Side-chain swaps in a minibinder against nucleoside diphosphate kinase

The site on this eukaryotic nucleoside diphosphate kinase posed a mixed chemical problem. Aromatic and aliphatic side chains lay beside a polar stretch rich in lysine, arginine and carboxylates, and a 63-residue helical minibinder had to suit both surfaces at once. All structures and outcomes here were computed, and none was measured.

Target sequence: MNSCSRKMASNTERTFIAIKPDGVQRGLIGEIIKRFEQKGFFLVAMKFLNASEELLKQHYIDLKDRPFYPGLVKYMNSGPVVAMVWEGLNVVKTGRVMLGETNPADSKPGTIRGDFCIQVGRNIIHGSDSVESAQKEINLWFKPEELVNFKSCARDWIYE

Starting binder sequence: ETIRELKRLLRLAMAEYARVRAAGDSSAETEQYKEPIQSAMIWYIREIARRRRNGESDDDDDQ

The predicted pose of the binder on its target:
Amino acid sequence: MNSCSRKMASNTERTFIAIKPDGVQRGLIGEIIKRFEQKGFFLVAMKFLNASEELLKQHYIDLKDRPFYPGLVKYMNSGPVVAMVWEGLNVVKTGRVMLGETNPADSKPGTIRGDFCIQVGRNIIHGSDSVESAQKEINLWFKPEELVNFKSCARDWIYE
Amino acid sequence: ETIRELKRLLRLAMAEYARVRAAGDSSAETEQYKEPIQSAMIWYIREIARRRRNGESDDDDDQ
Repeated sequence: MNSCSRKMASNTERTFIAIKPDGVQRGLIGEIIKRFEQKGFFLVAMKFLNASEELLKQHYIDLKDRPFYPGLVKYMNSGPVVAMVWEGLNVVKTGRVMLGETNPADSKPGTIRGDFCIQVGRNIIHGSDSVESAQKEINLWFKPEELVNFKSCARDWIYE
Repeated sequence: ETIRELKRLLRLAMAEYARVRAAGDSSAETEQYKEPIQSAMIWYIREIARRRRNGESDDDDDQ
């Protein structure tokens, strides 16, 4: 079937976005969600959770042999996070632009980190760096039944 | 973890951070790699301080 949803393979691109414990503690959940919705992206999944150490060890598995790895896992385990999946055209790349630079000092005003962050170790949010890593992260953090595949009427007003 | 182990892990994270800085590369990939190192260092520093406030000994003189 060649539906609008299926034809939008690029329009159905997904990214994983996680609000880190510092972003949650600073009360930035609503603002971050608002920015993604106002851009025209669609929320596919969201959960508020205390991420287990096992989950976090898999999320950061490429860093497992680095000396900082235990502290990284402990930091992300130190408080609740919001895990999210967003959908839309170029959402991986655009999401990274919206987040700003990893170092907030390099982030432009108008980006999430440029507006809300000062130090790189407190950059409040994670976003996937590629479509491939996005799929891995989505599969790790969400079961397939937790992803919501609704057809929004707004799509025709966002995409040609 | 004891404070002694946290200090060991902090020193290792600091060494890795220094190594990355000494390479002098300011690319986006290098900045992305620095971020988790700094997050870990901050957690170790704060956790050591929290445990000292709660009366736990450093174990630095422990052999």

In the starting model, binder helix 2 made most of the contacts, running from the target's T102 and K20 across L63, F68, G71, L72 and Y75. Helix 1 rested against target R66, P67 and F68. Each step made one or more swaps in the parent sequence, meaning the best binder up to that point, and was judged against it.

Step 1. S39D changed a helix 2 serine that lay against target Y75 and hydrogen-bonded to the backbone of target G121. The variant ranked higher and became the parent sequence. The aspartate kept the Y75 contact and formed a salt bridge with target K20, while binder E35 gained one with target R113. Binder A13 and Y33 lost touch with target F68, but pairing carboxylates with the basic side of the site probably outweighed that.

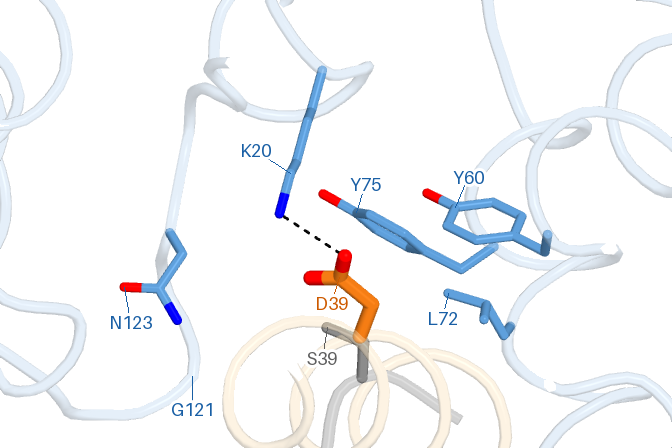
S39D near target K20, Y75 and G121, with the old side chain in gray, the new one in orange and target residues in blue. In every panel, a dashed line is a polar contact in that particular model; only those that persist from model to model count as bonds in the text.

Step 2. W43M replaced the helix 2 tryptophan that rested on target K74 and Y75. The modelled interface deteriorated sharply, and the binder could no longer be placed with confidence. A broad, rigid indole can cover both a tyrosine ring and the carbon chain of a lysine, and the thinner, more flexible methionine presumably could not.

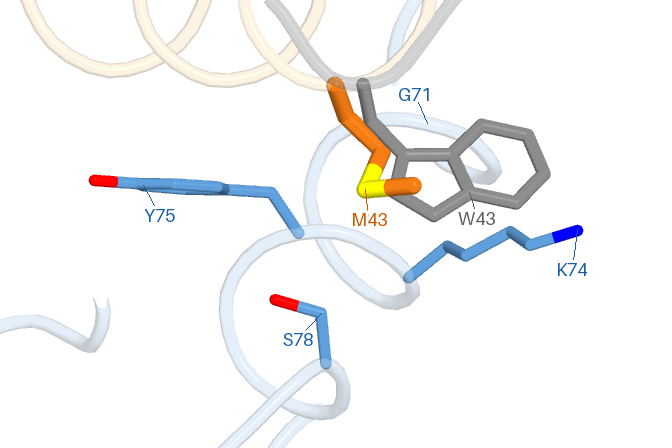
W43M beside target G71, K74 and Y75.

Step 3. Q32F+I42V altered two helix 2 positions: Q32 had hydrogen-bonded to target D129, and I42 had lain against target Y75 and G121. The pair ranked far lower and gave no reliable docking. Phenylalanine could not supply that hydrogen bond and valine had less reach, but the cost could not be divided between them.

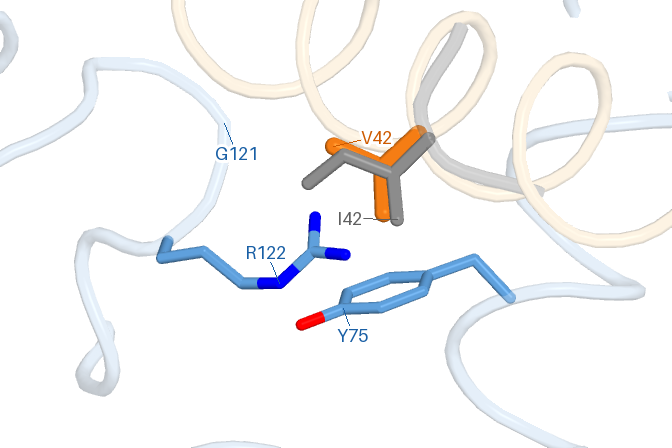
I42V with target Y75, G121 and R122.

Step 4. E35W+I37V changed a glutamate salt-bridged to target K20 and R113 and an isoleucine in contact with target F68, both in helix 2. The result ranked far below the parent sequence, with no trustworthy binding geometry. Putting a bulky neutral ring in place of an acid between basic residues was one plausible cause, and trimming the contact with F68 was another.

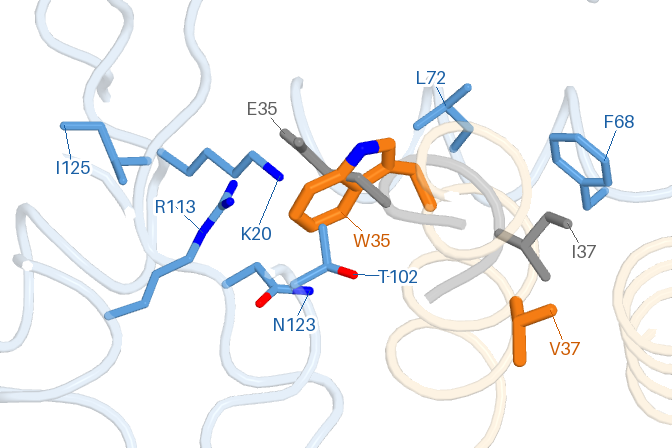
E35W+I37V laid onto the earlier design's pose, among target K20, F68, T102 and R113.

Step 5. I37L+A40R involved the same isoleucine on target F68 and a helix 2 alanine nestled against target F68, G71 and L72. A large deterioration of the modelled interface followed, leaving the binder's position uncertain. Arginine may have been too large for the alanine's space, although leucine's different branching could also have contributed.

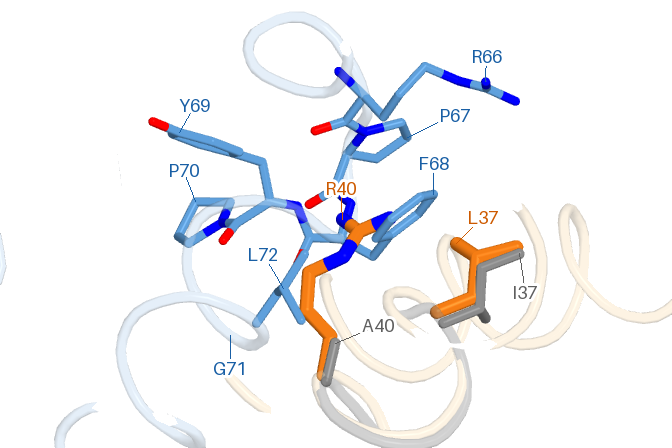
I37L+A40R laid onto the earlier design's pose, near target F68, G71 and L72.

Step 6. A40G removed the methyl group that faced target F68, G71 and L72. The modelled interface improved, and the swap was carried forward. Glycine only grazed those residues, but binder L9 reached target P67, A13 regained target F68, and E31 made a backbone hydrogen bond with target T102. Although glycine usually costs helix stability, here it probably let the binder settle more comfortably against the target's helix.

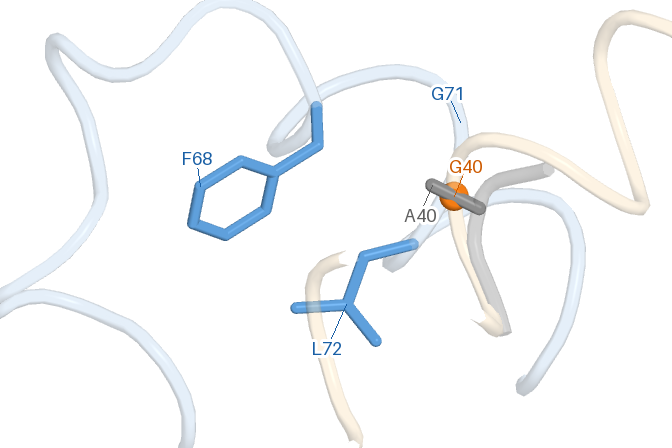
A40G opposite target F68, G71 and L72.

Step 7. Q32V replaced a glutamine that, in the current model, hydrogen-bonded to the backbone of target G127 and touched target D129. This variant ranked lower and was set aside. Valine still met D129, but the G127 bond was gone, as was the backbone bond between binder E31 and target T102. Those polar links may have helped hold this end of helix 2 in this particular parent.

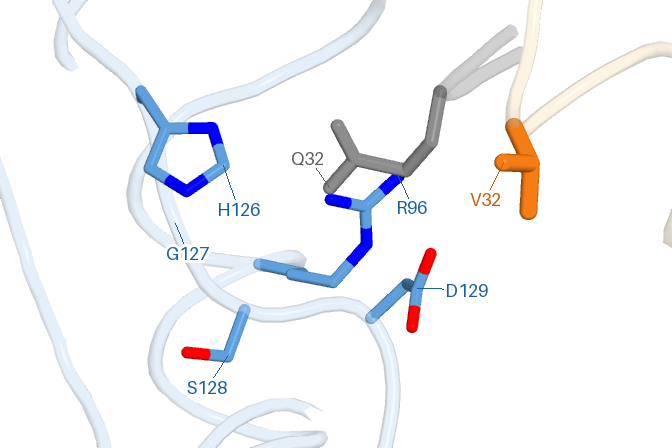
Q32V near target H126, G127 and D129.

Step 8. I37V+R46Y shortened the isoleucine on target F68 and replaced a helix 2 arginine that sat near the like charge of target R122. The design fell far down the ranking. V37 still touched F68, and Y46 both lay against R122 and hydrogen-bonded to it, which looked favorable locally. However, binder L9, E31 and Q32 lost contacts with target P67, T102 and D129, respectively. Either swap could have disturbed the seating of the binder.

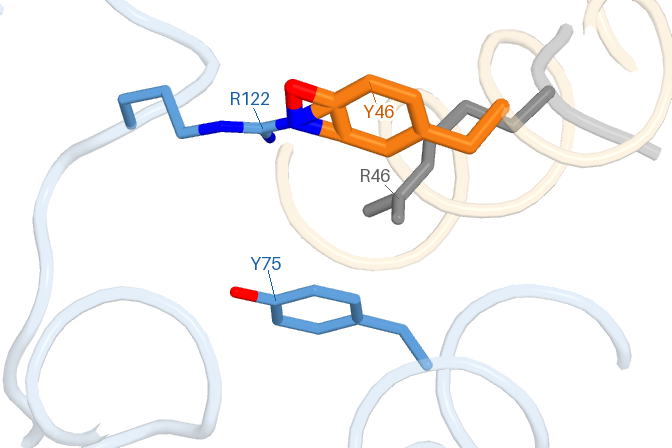
R46Y with target Y75 and R122.

Step 9. A13K put a lysine in place of the helix 1 alanine touching target F68. The modelled interface deteriorated severely, and no dependable pose emerged. A long, charged side chain probably fitted badly against the phenyl ring, and nearby target R66 may have repelled it.

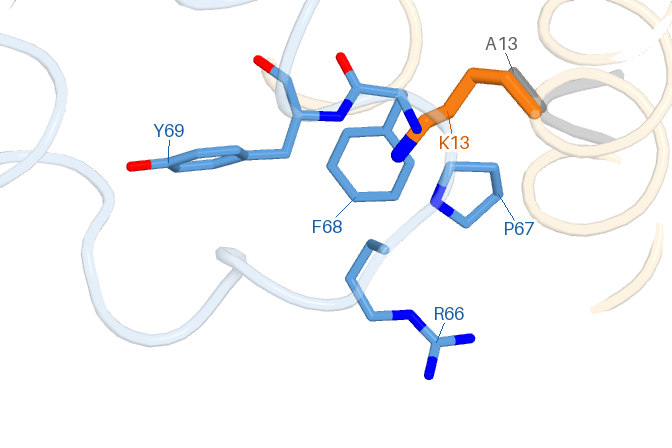
A13K laid onto the earlier design's pose, beside target R66, P67 and F68.

Step 10. P36N replaced a proline within helix 2 that contacted target L63, F68 and L72. The variant ranked far higher and took over as the parent sequence. Asparagine kept L63 and L72 and traded F68 for target Y60. Nearby, binder A28 reached target D129, and E31 and Q32 gained hydrogen bonds to target T102 and H126, although E35 lost its salt bridge with target K20. Proline lacks a backbone NH, so replacing it may have let the helix lie better along the site.

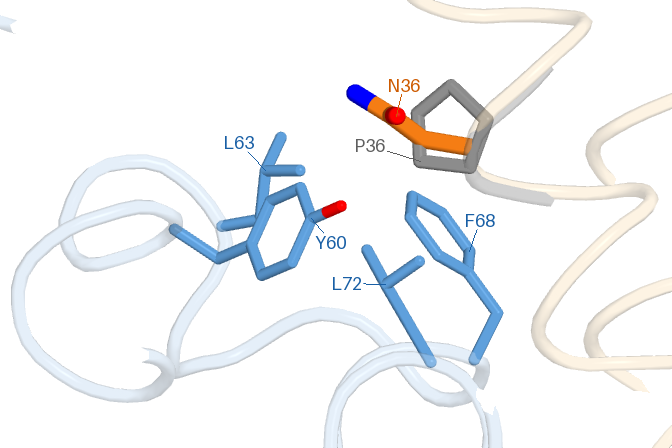
P36N among target Y60, L63, F68 and L72.

Step 11. Y44W enlarged a helix 2 tyrosine that covered target F68 and G71 and hydrogen-bonded to the backbone of target P67 and G71. It ranked much lower than its parent. Tryptophan spread over target P67, F68, P70 and G71 but made neither hydrogen bond. Extra nonpolar surface apparently could not replace a well-placed hydroxyl.

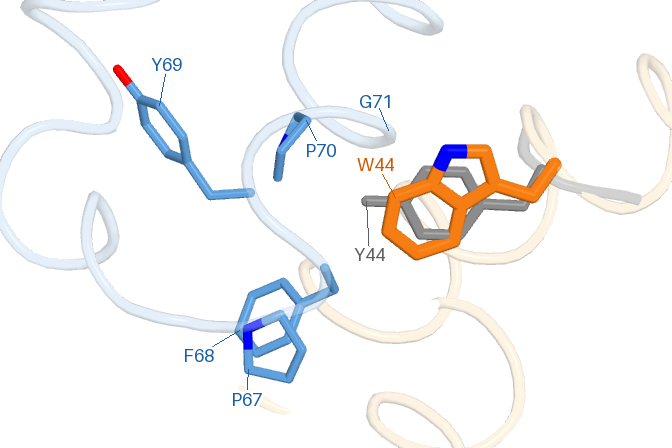
Y44W over target P67, F68, P70 and G71.

Step 12. I37Y introduced an aromatic ring where the isoleucine met target F68. The modelled interface deteriorated greatly. Tyrosine touched target L63 and R66 as well as F68, but the binder shifted, and its L12 and A13 came away from target P67 and F68. The ring probably did not fit without displacing helix 1, and new hydrogen bonds from binder Q32 and Q38 did not appear to compensate.

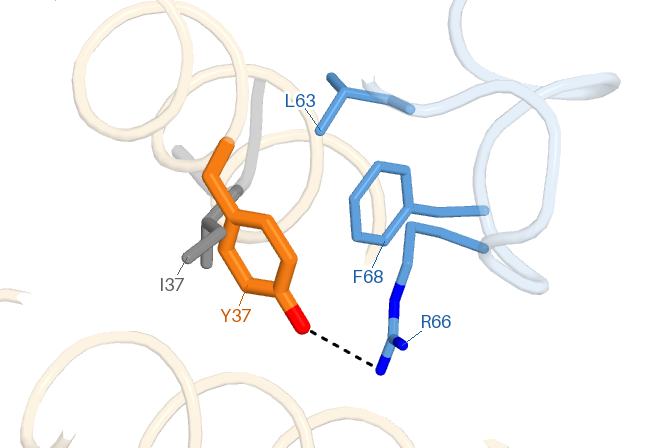
I37Y near target L63, R66 and F68, with the old binder laid onto the new pose.

Step 13. R46I removed the binder's positive charge close to target R122. The ranking was essentially unchanged, so the parent sequence stayed. Isoleucine made only glancing contact with R122. The repulsion had probably been mild, as might be expected of flexible side chains at the edge of an interface.

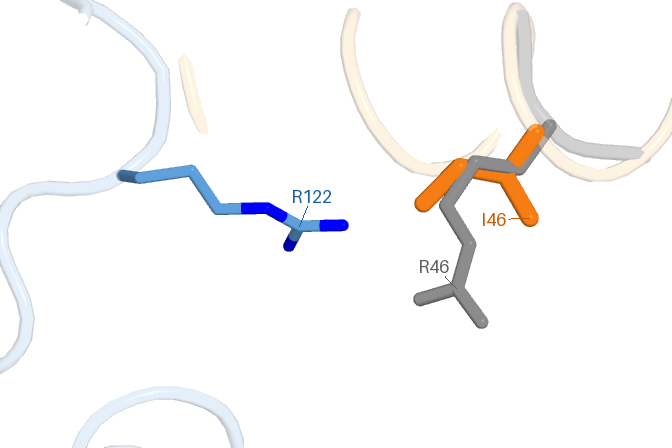
R46I next to target R122.

Step 14. A13S+Q32V changed the helix 1 alanine on target F68 and the glutamine that by then hydrogen-bonded to target R96 and H126 and touched D129. Together they improved the modelled interface, and both entered the parent sequence. Serine kept the F68 contact and added a hydrogen bond to its backbone, while valine retained only D129. The new bond was an appealing explanation, since Q32V alone had ranked lower in step 7. That test preceded P36N, however, and A13S was never tried alone, so neither swap could be given the credit.

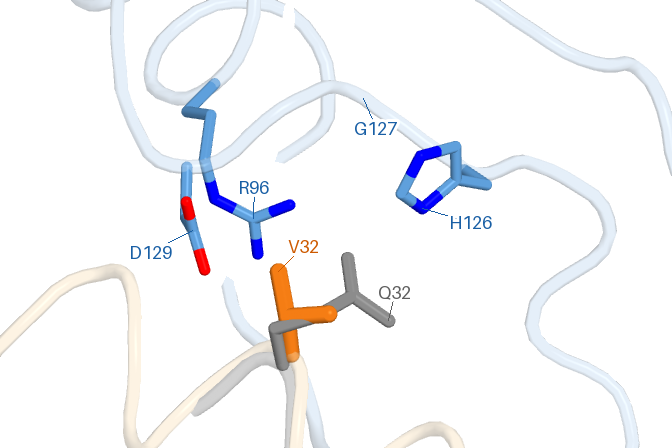
Q32V with target R96, H126 and D129.

Step 15. S13G+E31L replaced the serine bonded to target F68 and a helix 2 glutamate that lay near target E101 and made a backbone hydrogen bond with target T102. The combination ranked lower. Glycine lost F68 and merely brushed target P67, whereas leucine kept the T102 bond and removed the like-charge pairing. The contacts pointed toward position 13, but a leucine in polar surroundings might also have been costly.

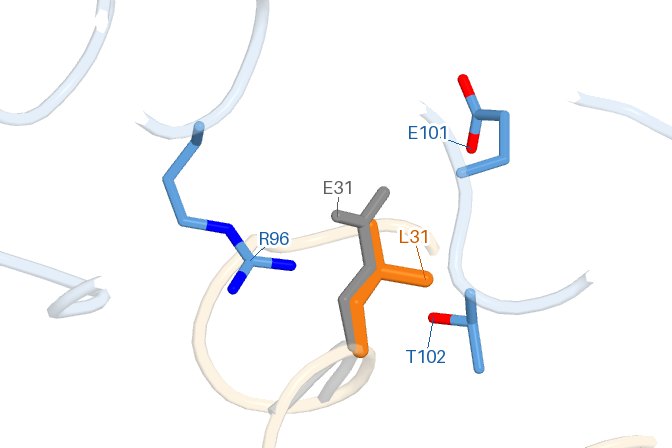
E31L near target R96, E101 and T102.

Step 16. E31Q+Q38E neutralized the glutamate near target E101 and added a charge at the helix 2 glutamine touching target V120. The variant ranked about level with the parent sequence and was not kept. Q31 hydrogen-bonded to target R96, and E38 to target T102 and N123, while binder E31's former bond to T102 and that of E35 disappeared. The polar network seemed to have rearranged without net benefit.

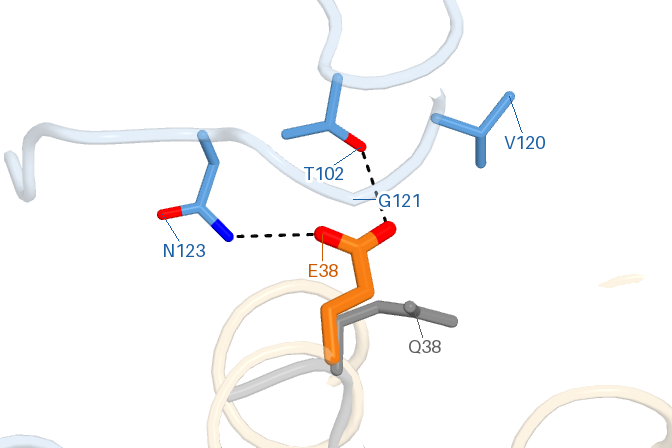
Q38E among target T102, V120, G121 and N123.

Step 17. L12E+E29R changed a helix 1 leucine resting on target P67 and a helix 2 glutamate that scarcely reached target D129. The modelled interface neither improved nor deteriorated appreciably, and the parent was retained. E12 still lay against P67, and R29 remained at the fringe of D129 without a salt bridge. Both positions were probably exposed enough to tolerate a change of charge.

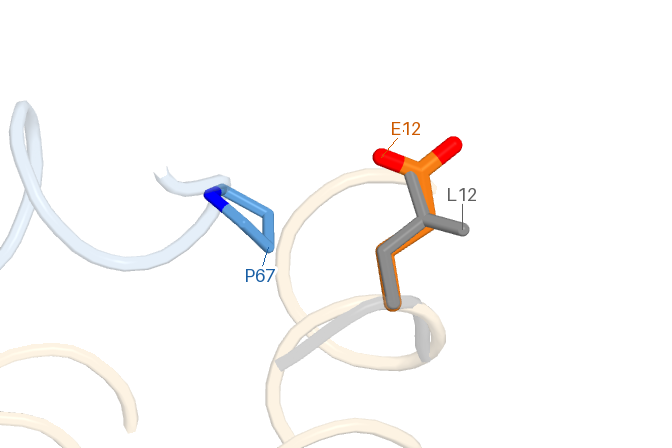
L12E beside target P67.

Step 18. A28V enlarged the helix 2 alanine that touched target D129. The ranking hardly moved, and the swap was not adopted. Valine added contact with target R96, but binder E29 also came close to the like charge of D129, which may have offset any gain.

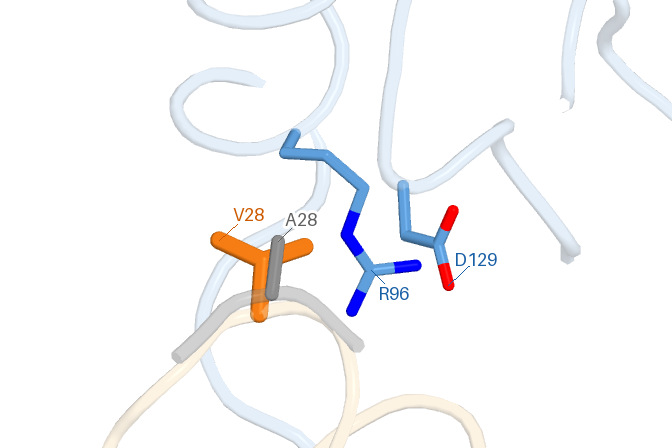
A28V with target R96 and D129.

Step 19. A28M placed a longer side chain at that same alanine beside target D129. It ranked about the same as the parent sequence, which remained in place. Methionine reached target K93 and R96 as well as D129. As with valine, more nonpolar contact with these charged residues apparently offered little.

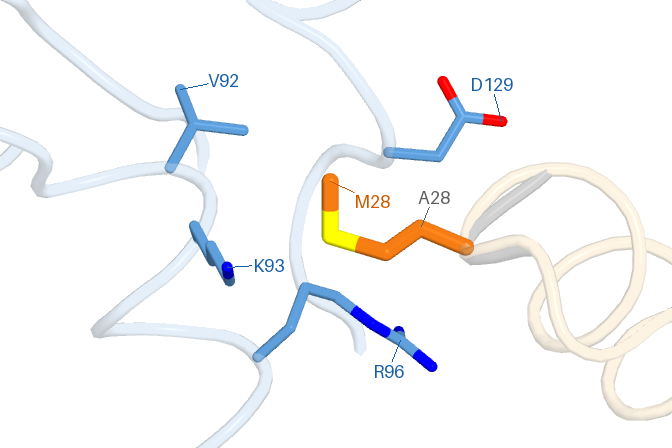
A28M near target K93, R96 and D129.

The best design overall was the one from step 14, carrying A13S+Q32V+P36N+S39D+A40G. It ranked far higher than the starting binder, and its interface was predicted with confidence.

Final binder sequence: ETIRELKRLLRLSMAEYARVRAAGDSSAETEVYKENIQDGMIWYIREIARRRRNGESDDDDDQ

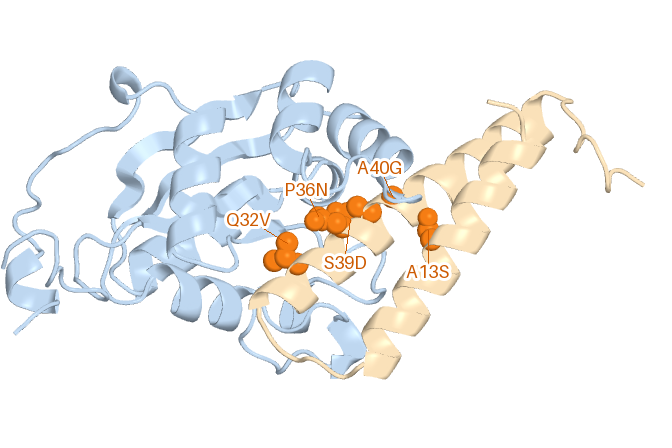
The final complex, with the target in pale blue, the binder in pale orange and side chains that differ from the start as orange spheres.

The predictions favored a close fit of binder helix 2 against the target's surface from F68 to Y75. That meant tryptophan at 43 over target K74 and Y75, tyrosine at 44 bonding to the target backbone, glycine at 40, and asparagine in place of proline at 36. Isoleucine at 37 was best left against target F68: every variant that changed it ranked far lower, though only tyrosine was tested alone. On the basic side, the models favored aspartate at 39 for target K20 and retained glutamate at 35 for target R96 and R113. In helix 1, position 13 suited a small side chain, with serine able to bond to the backbone of target F68; valine at 32 was supported only alongside that serine.

The predictions argued against lysine at 13, a large ring at 37, methionine at 43 and tryptophan at 44. Arginine at 40 and tryptophan at 35 were also suspect, though each was tried only in a pair. Swaps at the peripheral positions 12, 28 and 29, and isoleucine at 46, made little difference. Overall, the models favored shape fit and well-placed polar groups over added bulk.